# Side-chain changes in a minibinder against a DUF3828 protein

The target was a DUF3828 domain-containing protein from a Verrucomicrobiota bacterium.

Target sequence: MADLVFVTHKIMKRSLILTLILIALASQQLTAETAKSVAQSSPEGLVADLYKLDEKKQSPFSQTKDHDLVTKYFSERLAQLIWKDAVKSKGEVGALDADPLYDAQDFDIKKFSLRKSKSEKDSAEVIASFENMGHKTEITFSLVLTKTGWKISDIKYADGRHLVGLLSGK

Starting binder: MLTAEEIRQEFFYLVDVAYKGGYPESKIREAEDFFEKNIDVLSEEDRELFIARIKRLYRLRRRKLKR

Predicted complex (target, then binder):
Amino acid sequence: MADLVFVTHKIMKRSLILTLILIALASQQLTAETAKSVAQSSPEGLVADLYKLDEKKQSPFSQTKDHDLVTKYFSERLAQLIWKDAVKSKGEVGALDADPLYDAQDFDIKKFSLRKSKSEKDSAEVIASFENMGHKTEITFSLVLTKTGWKISDIKYADGRHLVGLLSGK
Amino acid sequence: MLTAEEIRQEFFYLVDVAYKGGYPESKIREAEDFFEKNIDVLSEEDRELFIARIKRLYRLRRRKLKR
């Protein structure tokens, strides 16, 4: 379909950058088990996979039927807040007026990159940097290591807003 | 001498500022004023799009104020 091809070209440019980041992260020692999911083995890989999923219109932020998809990316508290908001809204506008991965209602994304800005044994921060509508944007992901892998515990925006607060009404 | 693309980019930036600020009337008016300043050089499609976005900002402001 012509419309799918044009959307795919835009997504493929951003996906190519994310794929290169995932390939670089996978340069660590790989076994047959680690080849199974790079996204579950690193903070950057999890965030990159989340953006890739969002580009495919398979976002966990609006999910009302597959709770496991939500818990795959988010820690228990944030997953509960996202799930409640999506279910309560039933496809209407919930507490989020914008895409939380871009912090925007309309976007033209350029110069997208991810970097790990903080790394500890059981916690990490990943920063997504991009230009939206010609203006620089940074979004900070807080992650924690759980028994089932890295999970996003909050998303923070440069102006002090954060996703846990937005979803909990604070 | 802004191009149509530059006008779209600046308009959507002003919409974004209004969203991020929590829909203060002053920021919505900045987007409106920019639209009105440039209306004569915009296509009909861009005029309709910009109007729809301004209406959405006011709708979301009303919803926020009622909560």

All structures and outcomes here were computed predictions, untested by experiment.

## The surface around target Asp97, Asp103 and Asp106

For the K20D+Y23H+R56L+R67K mutant, the interface was predicted to bind far worse than that of the reference, the best design so far (initially the starting binder). No reliable pose emerged. In the reference, binder Lys20 and Arg56 formed salt bridges with target Asp103 and Asp106, while binder Tyr23 hydrogen-bonded to target Asp97 and Gln105. Losing both bridges and placing a carboxylate near Asp103 probably suited this acidic surface poorly.

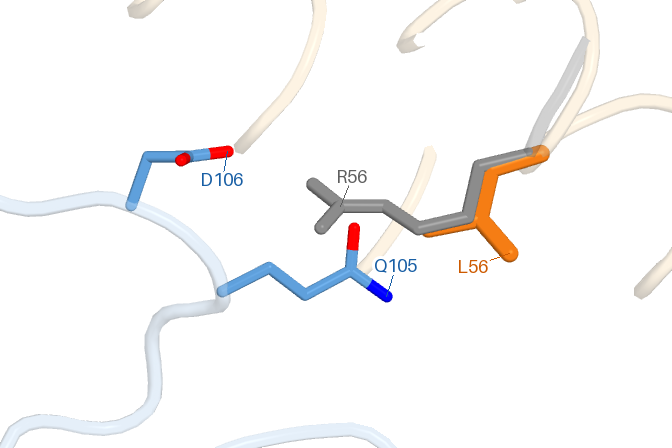
R56L overlaid on the reference pose near target Gln105 and Asp106, with the old side chain gray, the new one orange and target residues blue. The close-ups each come from a single predicted structure, whose polar contacts are dashed; only those that persist from model to model count as bonds in the text.

In simulations, D16S+R53F+L60I was predicted to bind far less favorably than the reference, and its placement was uncertain. Binder Arg53 had paired with target Asp106, a charge interaction phenylalanine cannot supply. Binder Leu60 had rested against target Asp97, and binder Asp16 had made only glancing contact, so the missing salt bridge was a plausible, though unisolated, cause.

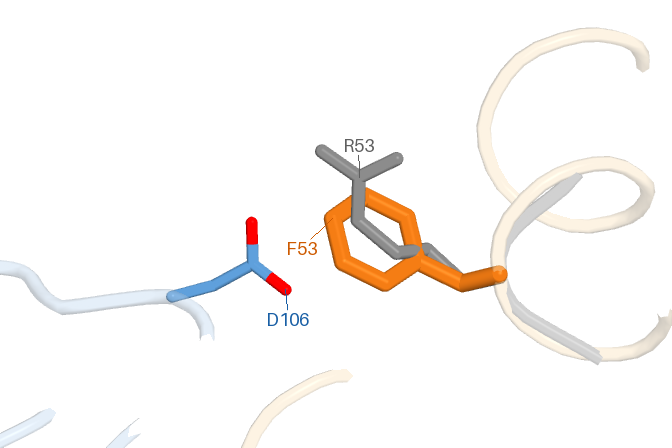
R53F overlaid on the reference pose beside target Asp106.

Q9K+Y19R+K20R was predicted to be roughly neutral for binding, and the reference stayed. Binder Lys9 added a salt bridge to target Asp108. Binder Arg19 bridged target Asp97 and Asp103, which tyrosine had met without a charge, and binder Arg20 kept the bridge to Asp103. However, both arginines approached the positively charged target Arg161, and binder Tyr23 and Leu60 lost contacts. Gains and losses may have cancelled.

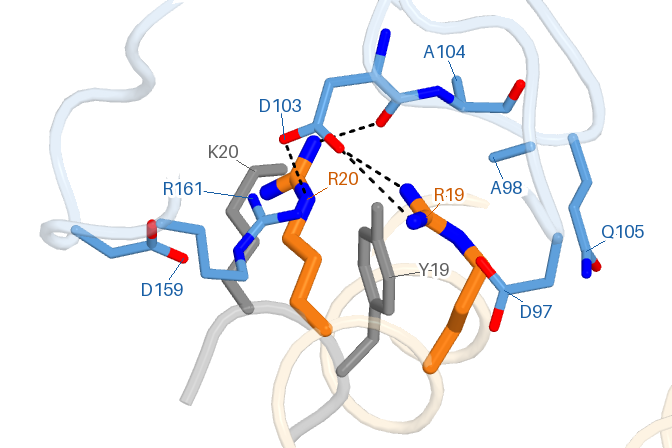
Y19R and K20R among target Asp97, Asp103, Gln105 and Arg161.

K20R+R29K+E30K+R63K was predicted to make the binder hold the target far worse, with no dependable pose. Binder positions 29 and 30, on helix 2, had lacked steady target contact, and binder Arg63 had only brushed target Val93. Arginine at position 20 had just been accommodated in another mutant, so the contacts did not explain this result.

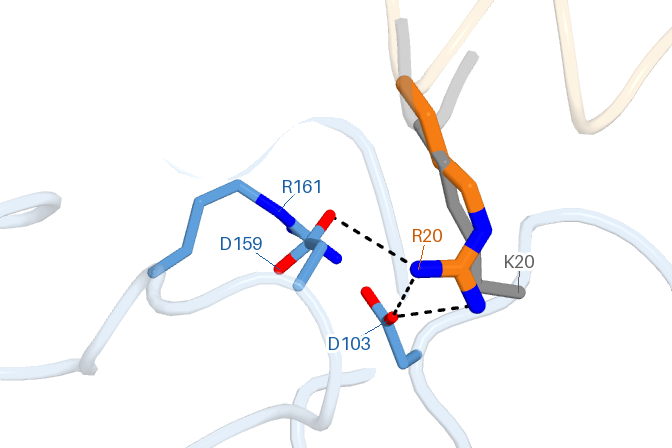
K20R near target Asp103, Asp159 and Arg161.

Modeling suggested that, upon Q9H+E10R+R53I, the binder lost much of its affinity and had no well-defined position. Binder Gln9 had lain against target Met133, and binder Glu10 had grazed target His135. Isoleucine at position 53 again removed a salt bridge to target Asp106, perhaps the more important loss.

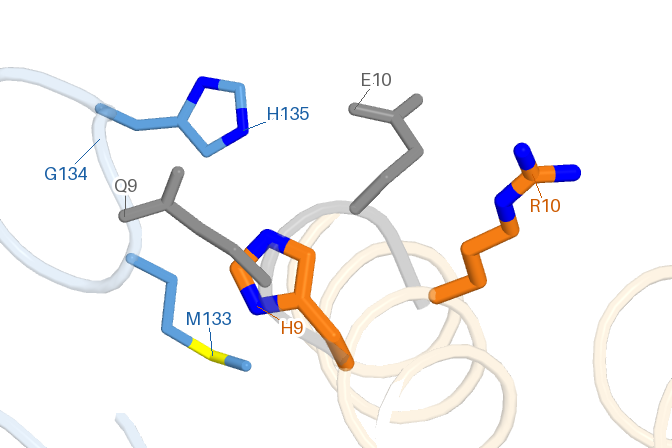
Q9H and E10R beside target Met133, Gly134 and His135.

Predicted binding after Y19P+Y23F+R53Q was far worse than that of the reference, and the complex could not be modeled reliably. Binder Tyr19 had covered target Asp97, Ala98, Asp103 and Gln105; proline lacks that reach and tends to disrupt helices. Phenylalanine removed the hydrogen-bonding hydroxyl at binder position 23, and glutamine the charge at 53. Any of these could have contributed.

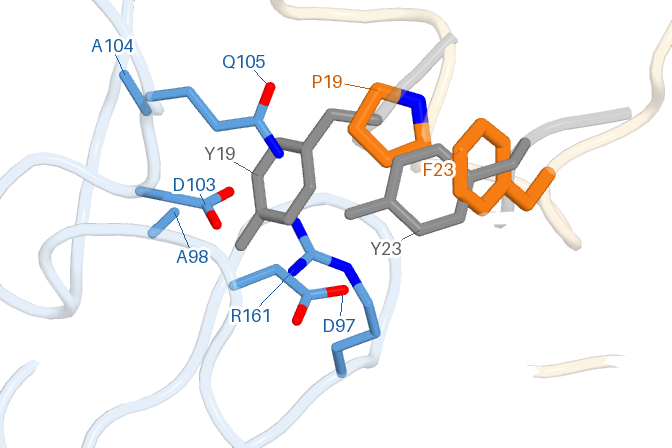
Y19P and Y23F overlaid on the reference pose near target Asp97, Ala98, Asp103 and Gln105.

## Helix 1, from target Met133 to Asp103

For the F12M+K20N+Y23K mutant, the modeled interface bound far worse, without a trustworthy pose. Binder Phe12 had set its ring against target Met133 and Asp106, and flexible methionine may have filled that space less well. Asparagine at binder position 20 could not form a salt bridge with target Asp103, and lysine displaced the Tyr23 ring from beside target Asp97.

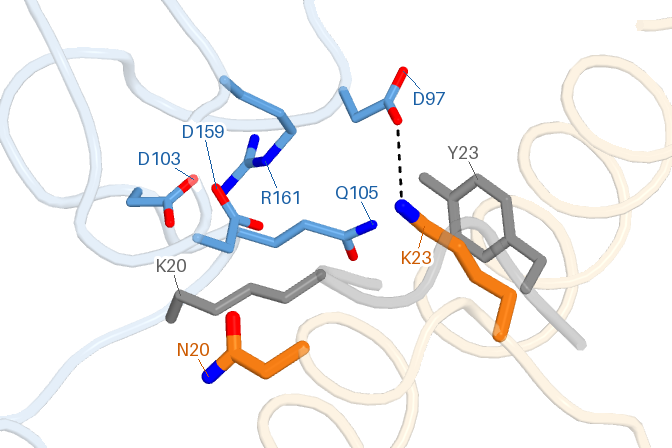
K20N and Y23K near target Asp97, Asp103 and Gln105.

In simulations, Y13H+Y19R+K20R was predicted to bind more favorably than the reference and replaced it. Binder His13 lay against target His135, as tyrosine had. Binder Arg19 again bridged target Asp97 and Asp103, and binder Arg20 paired with Asp103, both still near target Arg161. The same arginines had given no net gain alongside Q9K, so the accompanying change appeared to matter, although the contacts showed no clear advantage for histidine.

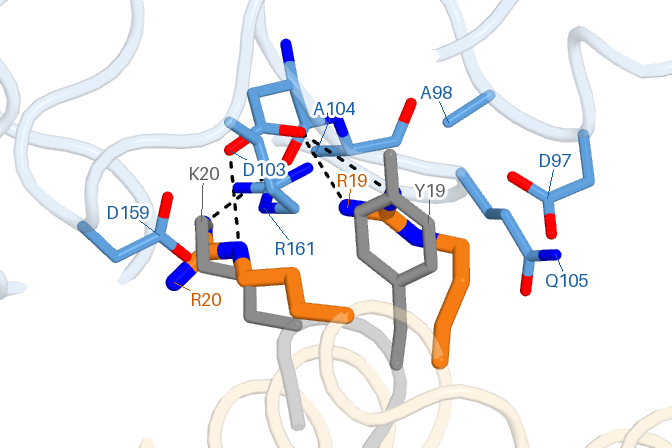
Y19R and K20R among target Asp97, Ala98, Asp103 and Arg161.

A4V+Q9K+D16N+E36Y was a predicted gain for binding and became the reference. Binder Lys9 kept the contact with target Met133 and added a salt bridge to target Asp108. Binder Asn16 stayed against target Ala104 and hydrogen-bonded to the Asp103 backbone, which its amide can do as a donor. Binder Arg56 exchanged its bridge to target Asp106 for a hydrogen bond to the Asp97 backbone, while positions 4 and 36 made no steady contact. A less negative binder plausibly suited the acidic site.

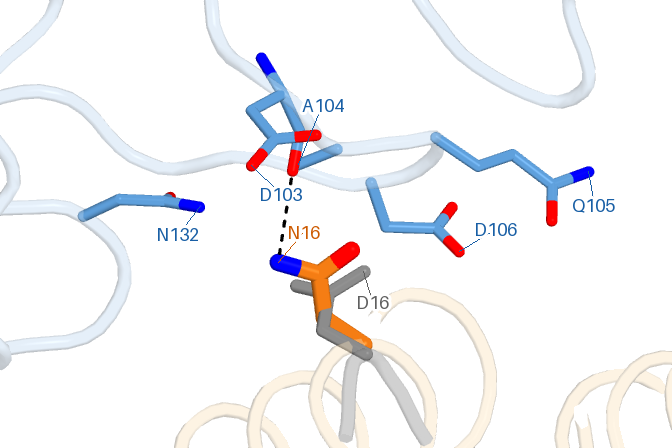
D16N beside target Asp103, Ala104 and Gln105.

E5Y+H13E+R53K was predicted to make the binder engage the target far worse. Binder Glu13 still touched target His135, and binder Tyr5 removed a like charge near target Asp108. Binder Lys53 kept the bridge to target Asp106 but lost arginine's packing against it and Gln105. The Lys9 salt bridge and Asn16 hydrogen bond also disappeared, suggesting that one preserved charge pair was not enough.

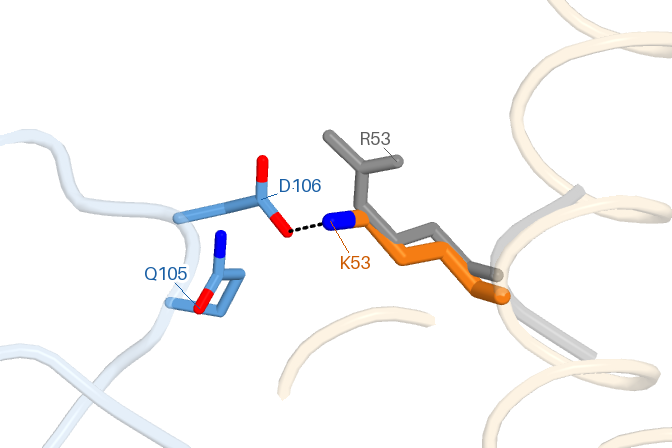
R53K beside target Gln105 and Asp106.

Modeling suggested that, upon K9E+E10M+F12Y+Y23F, the binder lost a great deal of affinity, leaving its pose unresolved. Glutamate reversed the charge of binder Lys9 opposite target Asp108, probably turning attraction into repulsion. The binder also gained a hydroxyl at position 12, near target Met133, and lost the one at 23 that had bonded to target Asp97.

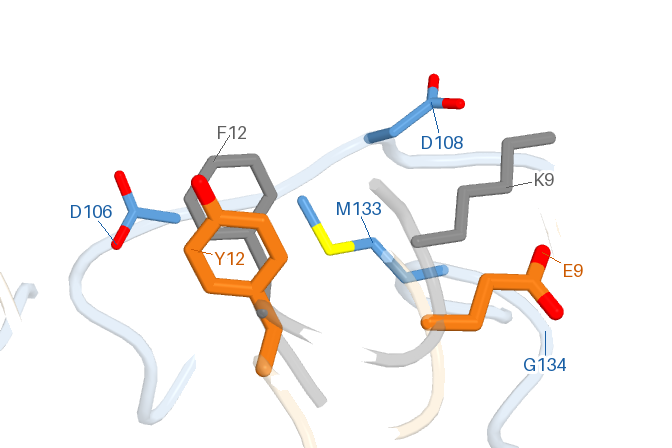
F12Y and K9E near target Asp106, Asp108 and Met133.

Predicted binding after F11I+H13F+N16R+R19Q fell far below that of the reference, with no credible pose. Neutral glutamine could not reproduce the salt bridges from binder Arg19 to target Asp97 and Asp103. Arginine may also have been too bulky where binder Asn16 had met the target backbone. Binder Phe11 had made no steady target contact, though replacing it might have disturbed the fold.

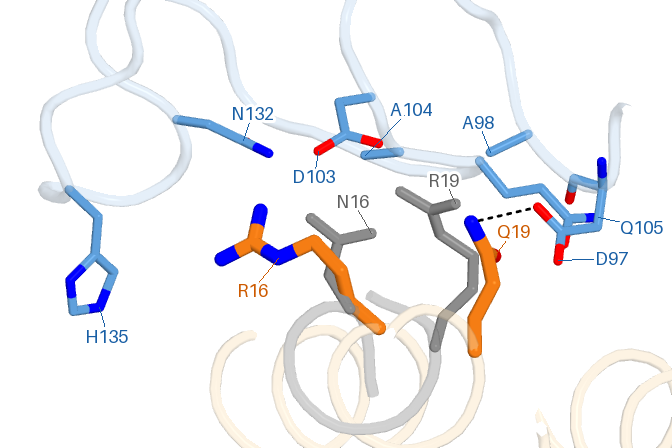
R19Q and N16R near target Asp97, Asp103 and Ala104.

## The contacts near target Arg161 and Val93

For the R20K+R29K+K66A mutant, the interface was predicted to bind better, making it the new reference. Binder position 20 returned to lysine, which still lay against target Asp103 and Arg161. It gave up arginine's salt bridge and backbone hydrogen bond to Asp103, but also its close like-charge approach to Arg161. That relief may have helped, although the changes at binder positions 29 and 66, neither in steady contact, could have acted indirectly.

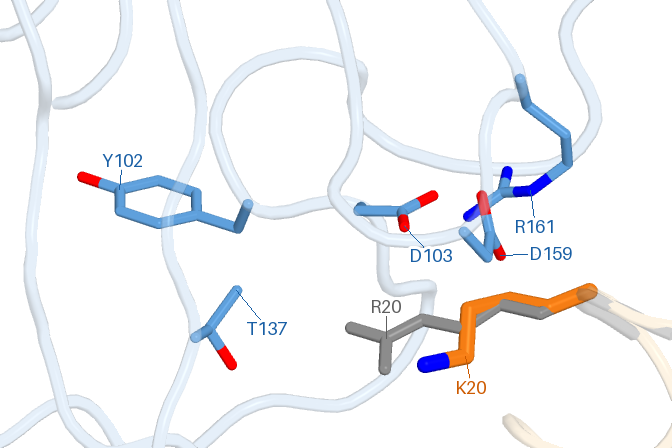
R20K near target Asp103, Asp159 and Arg161.

In simulations, E10M+R19A+K20M+R63K was predicted to bind far less favorably than the reference and could not be placed with confidence. Alanine and methionine removed both of the binder's positive charges beside target Asp103, a likely cost. Binder Arg63, on helix 3, had by now formed hydrogen bonds to the backbone of target Val93 and Gly94, which lysine might not have matched.

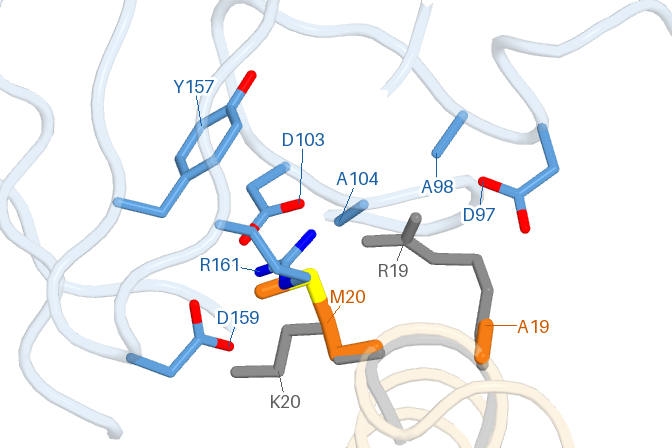
K20M and R19A overlaid on the reference pose near target Asp97, Asp103 and Arg161.

E10D+Y23K+R63Q was a predicted loss for binding. Binder Lys23 replaced tyrosine's hydrogen bond to target Asp97 with a salt bridge, and binder Lys20 regained its bridge to target Asp103. However, binder Gln63 lost the backbone bonds to target Val93 and Gly94, and the shorter binder Asp10 no longer brushed target His135. The added charge pairs apparently did not compensate.

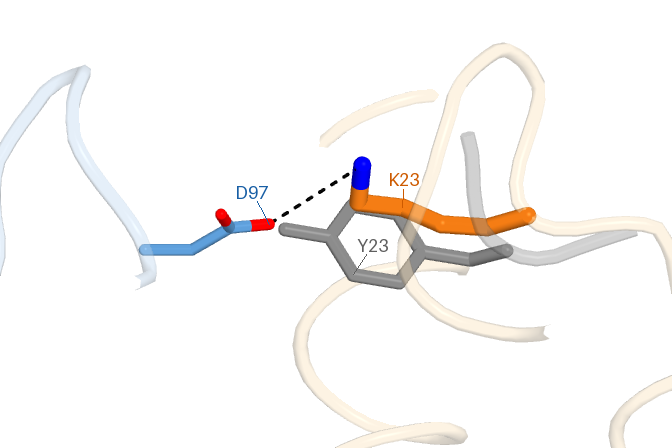
Y23K beside target Asp97.

F12D+R19G+R63L was predicted to make the binder grip the target far worse, and no convincing pose remained. Aspartate replaced the binder's Phe12 ring with a negative charge beside target Asp106. Glycine removed the Arg19 salt bridges and may have loosened helix 1, while the side chain of binder Leu63 could not hydrogen-bond to the target backbone.

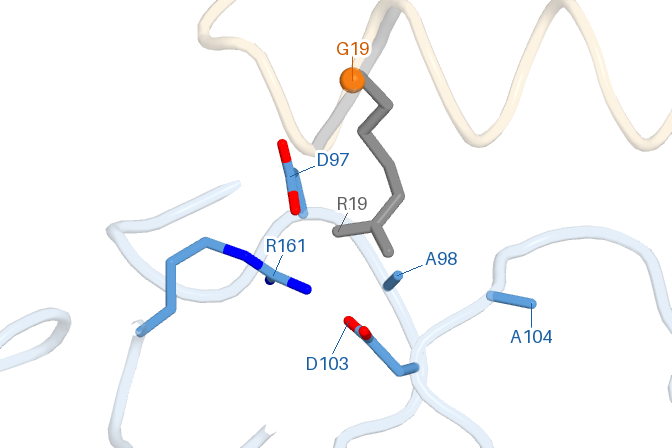
R19G overlaid on the reference pose near target Asp97, Ala98 and Asp103.

## The interface as a whole

The best design was the R20K+R29K+K66A mutant, which differed from the start by A4V+Q9K+Y13H+D16N+Y19R+R29K+E36Y+K66A. It was predicted to bind far better than the starting binder, with a confidently modeled interface.

Final binder: MLTVEEIRKEFFHLVNVARKGGYPESKIKEAEDFFYKNIDVLSEEDRELFIARIKRLYRLRRRKLAR

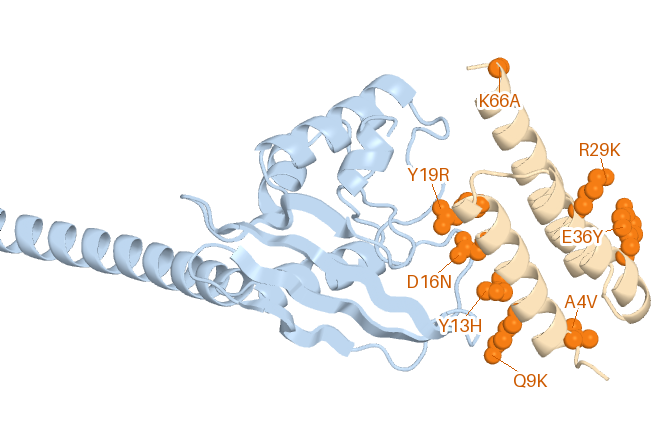
The final complex, with the target pale blue, the binder pale orange and side chains that differ from the start as orange spheres.

Because changes always came in groups, the preferences at single positions remained inferences. The predictions favored long, positive binder side chains facing the target's aspartates: Lys9 at Asp108, Arg19 between Asp97 and Asp103, and Arg53 at Asp106. Beside target Arg161, the best design carried lysine at position 20. The predictions also favored rings at binder positions 12 and 13, phenylalanine against target Met133 and histidine against target His135. Hydrogen-bond donors completed the interface: binder Asn16 to the target's Asp103 backbone, Tyr23 to Asp97, Arg56 to Gln105 and the Asp97 backbone, and Arg63 to the Val93 and Gly94 backbone.

The predictions disfavored mutants that put new acidic residues opposite the target's aspartates, placed proline or glycine at position 19, or stripped the charge from Arg19 or position 20. Every mutant that replaced Phe12, Tyr23, Arg53 or Arg63 was predicted to bind worse, even when the replacement was chemically similar.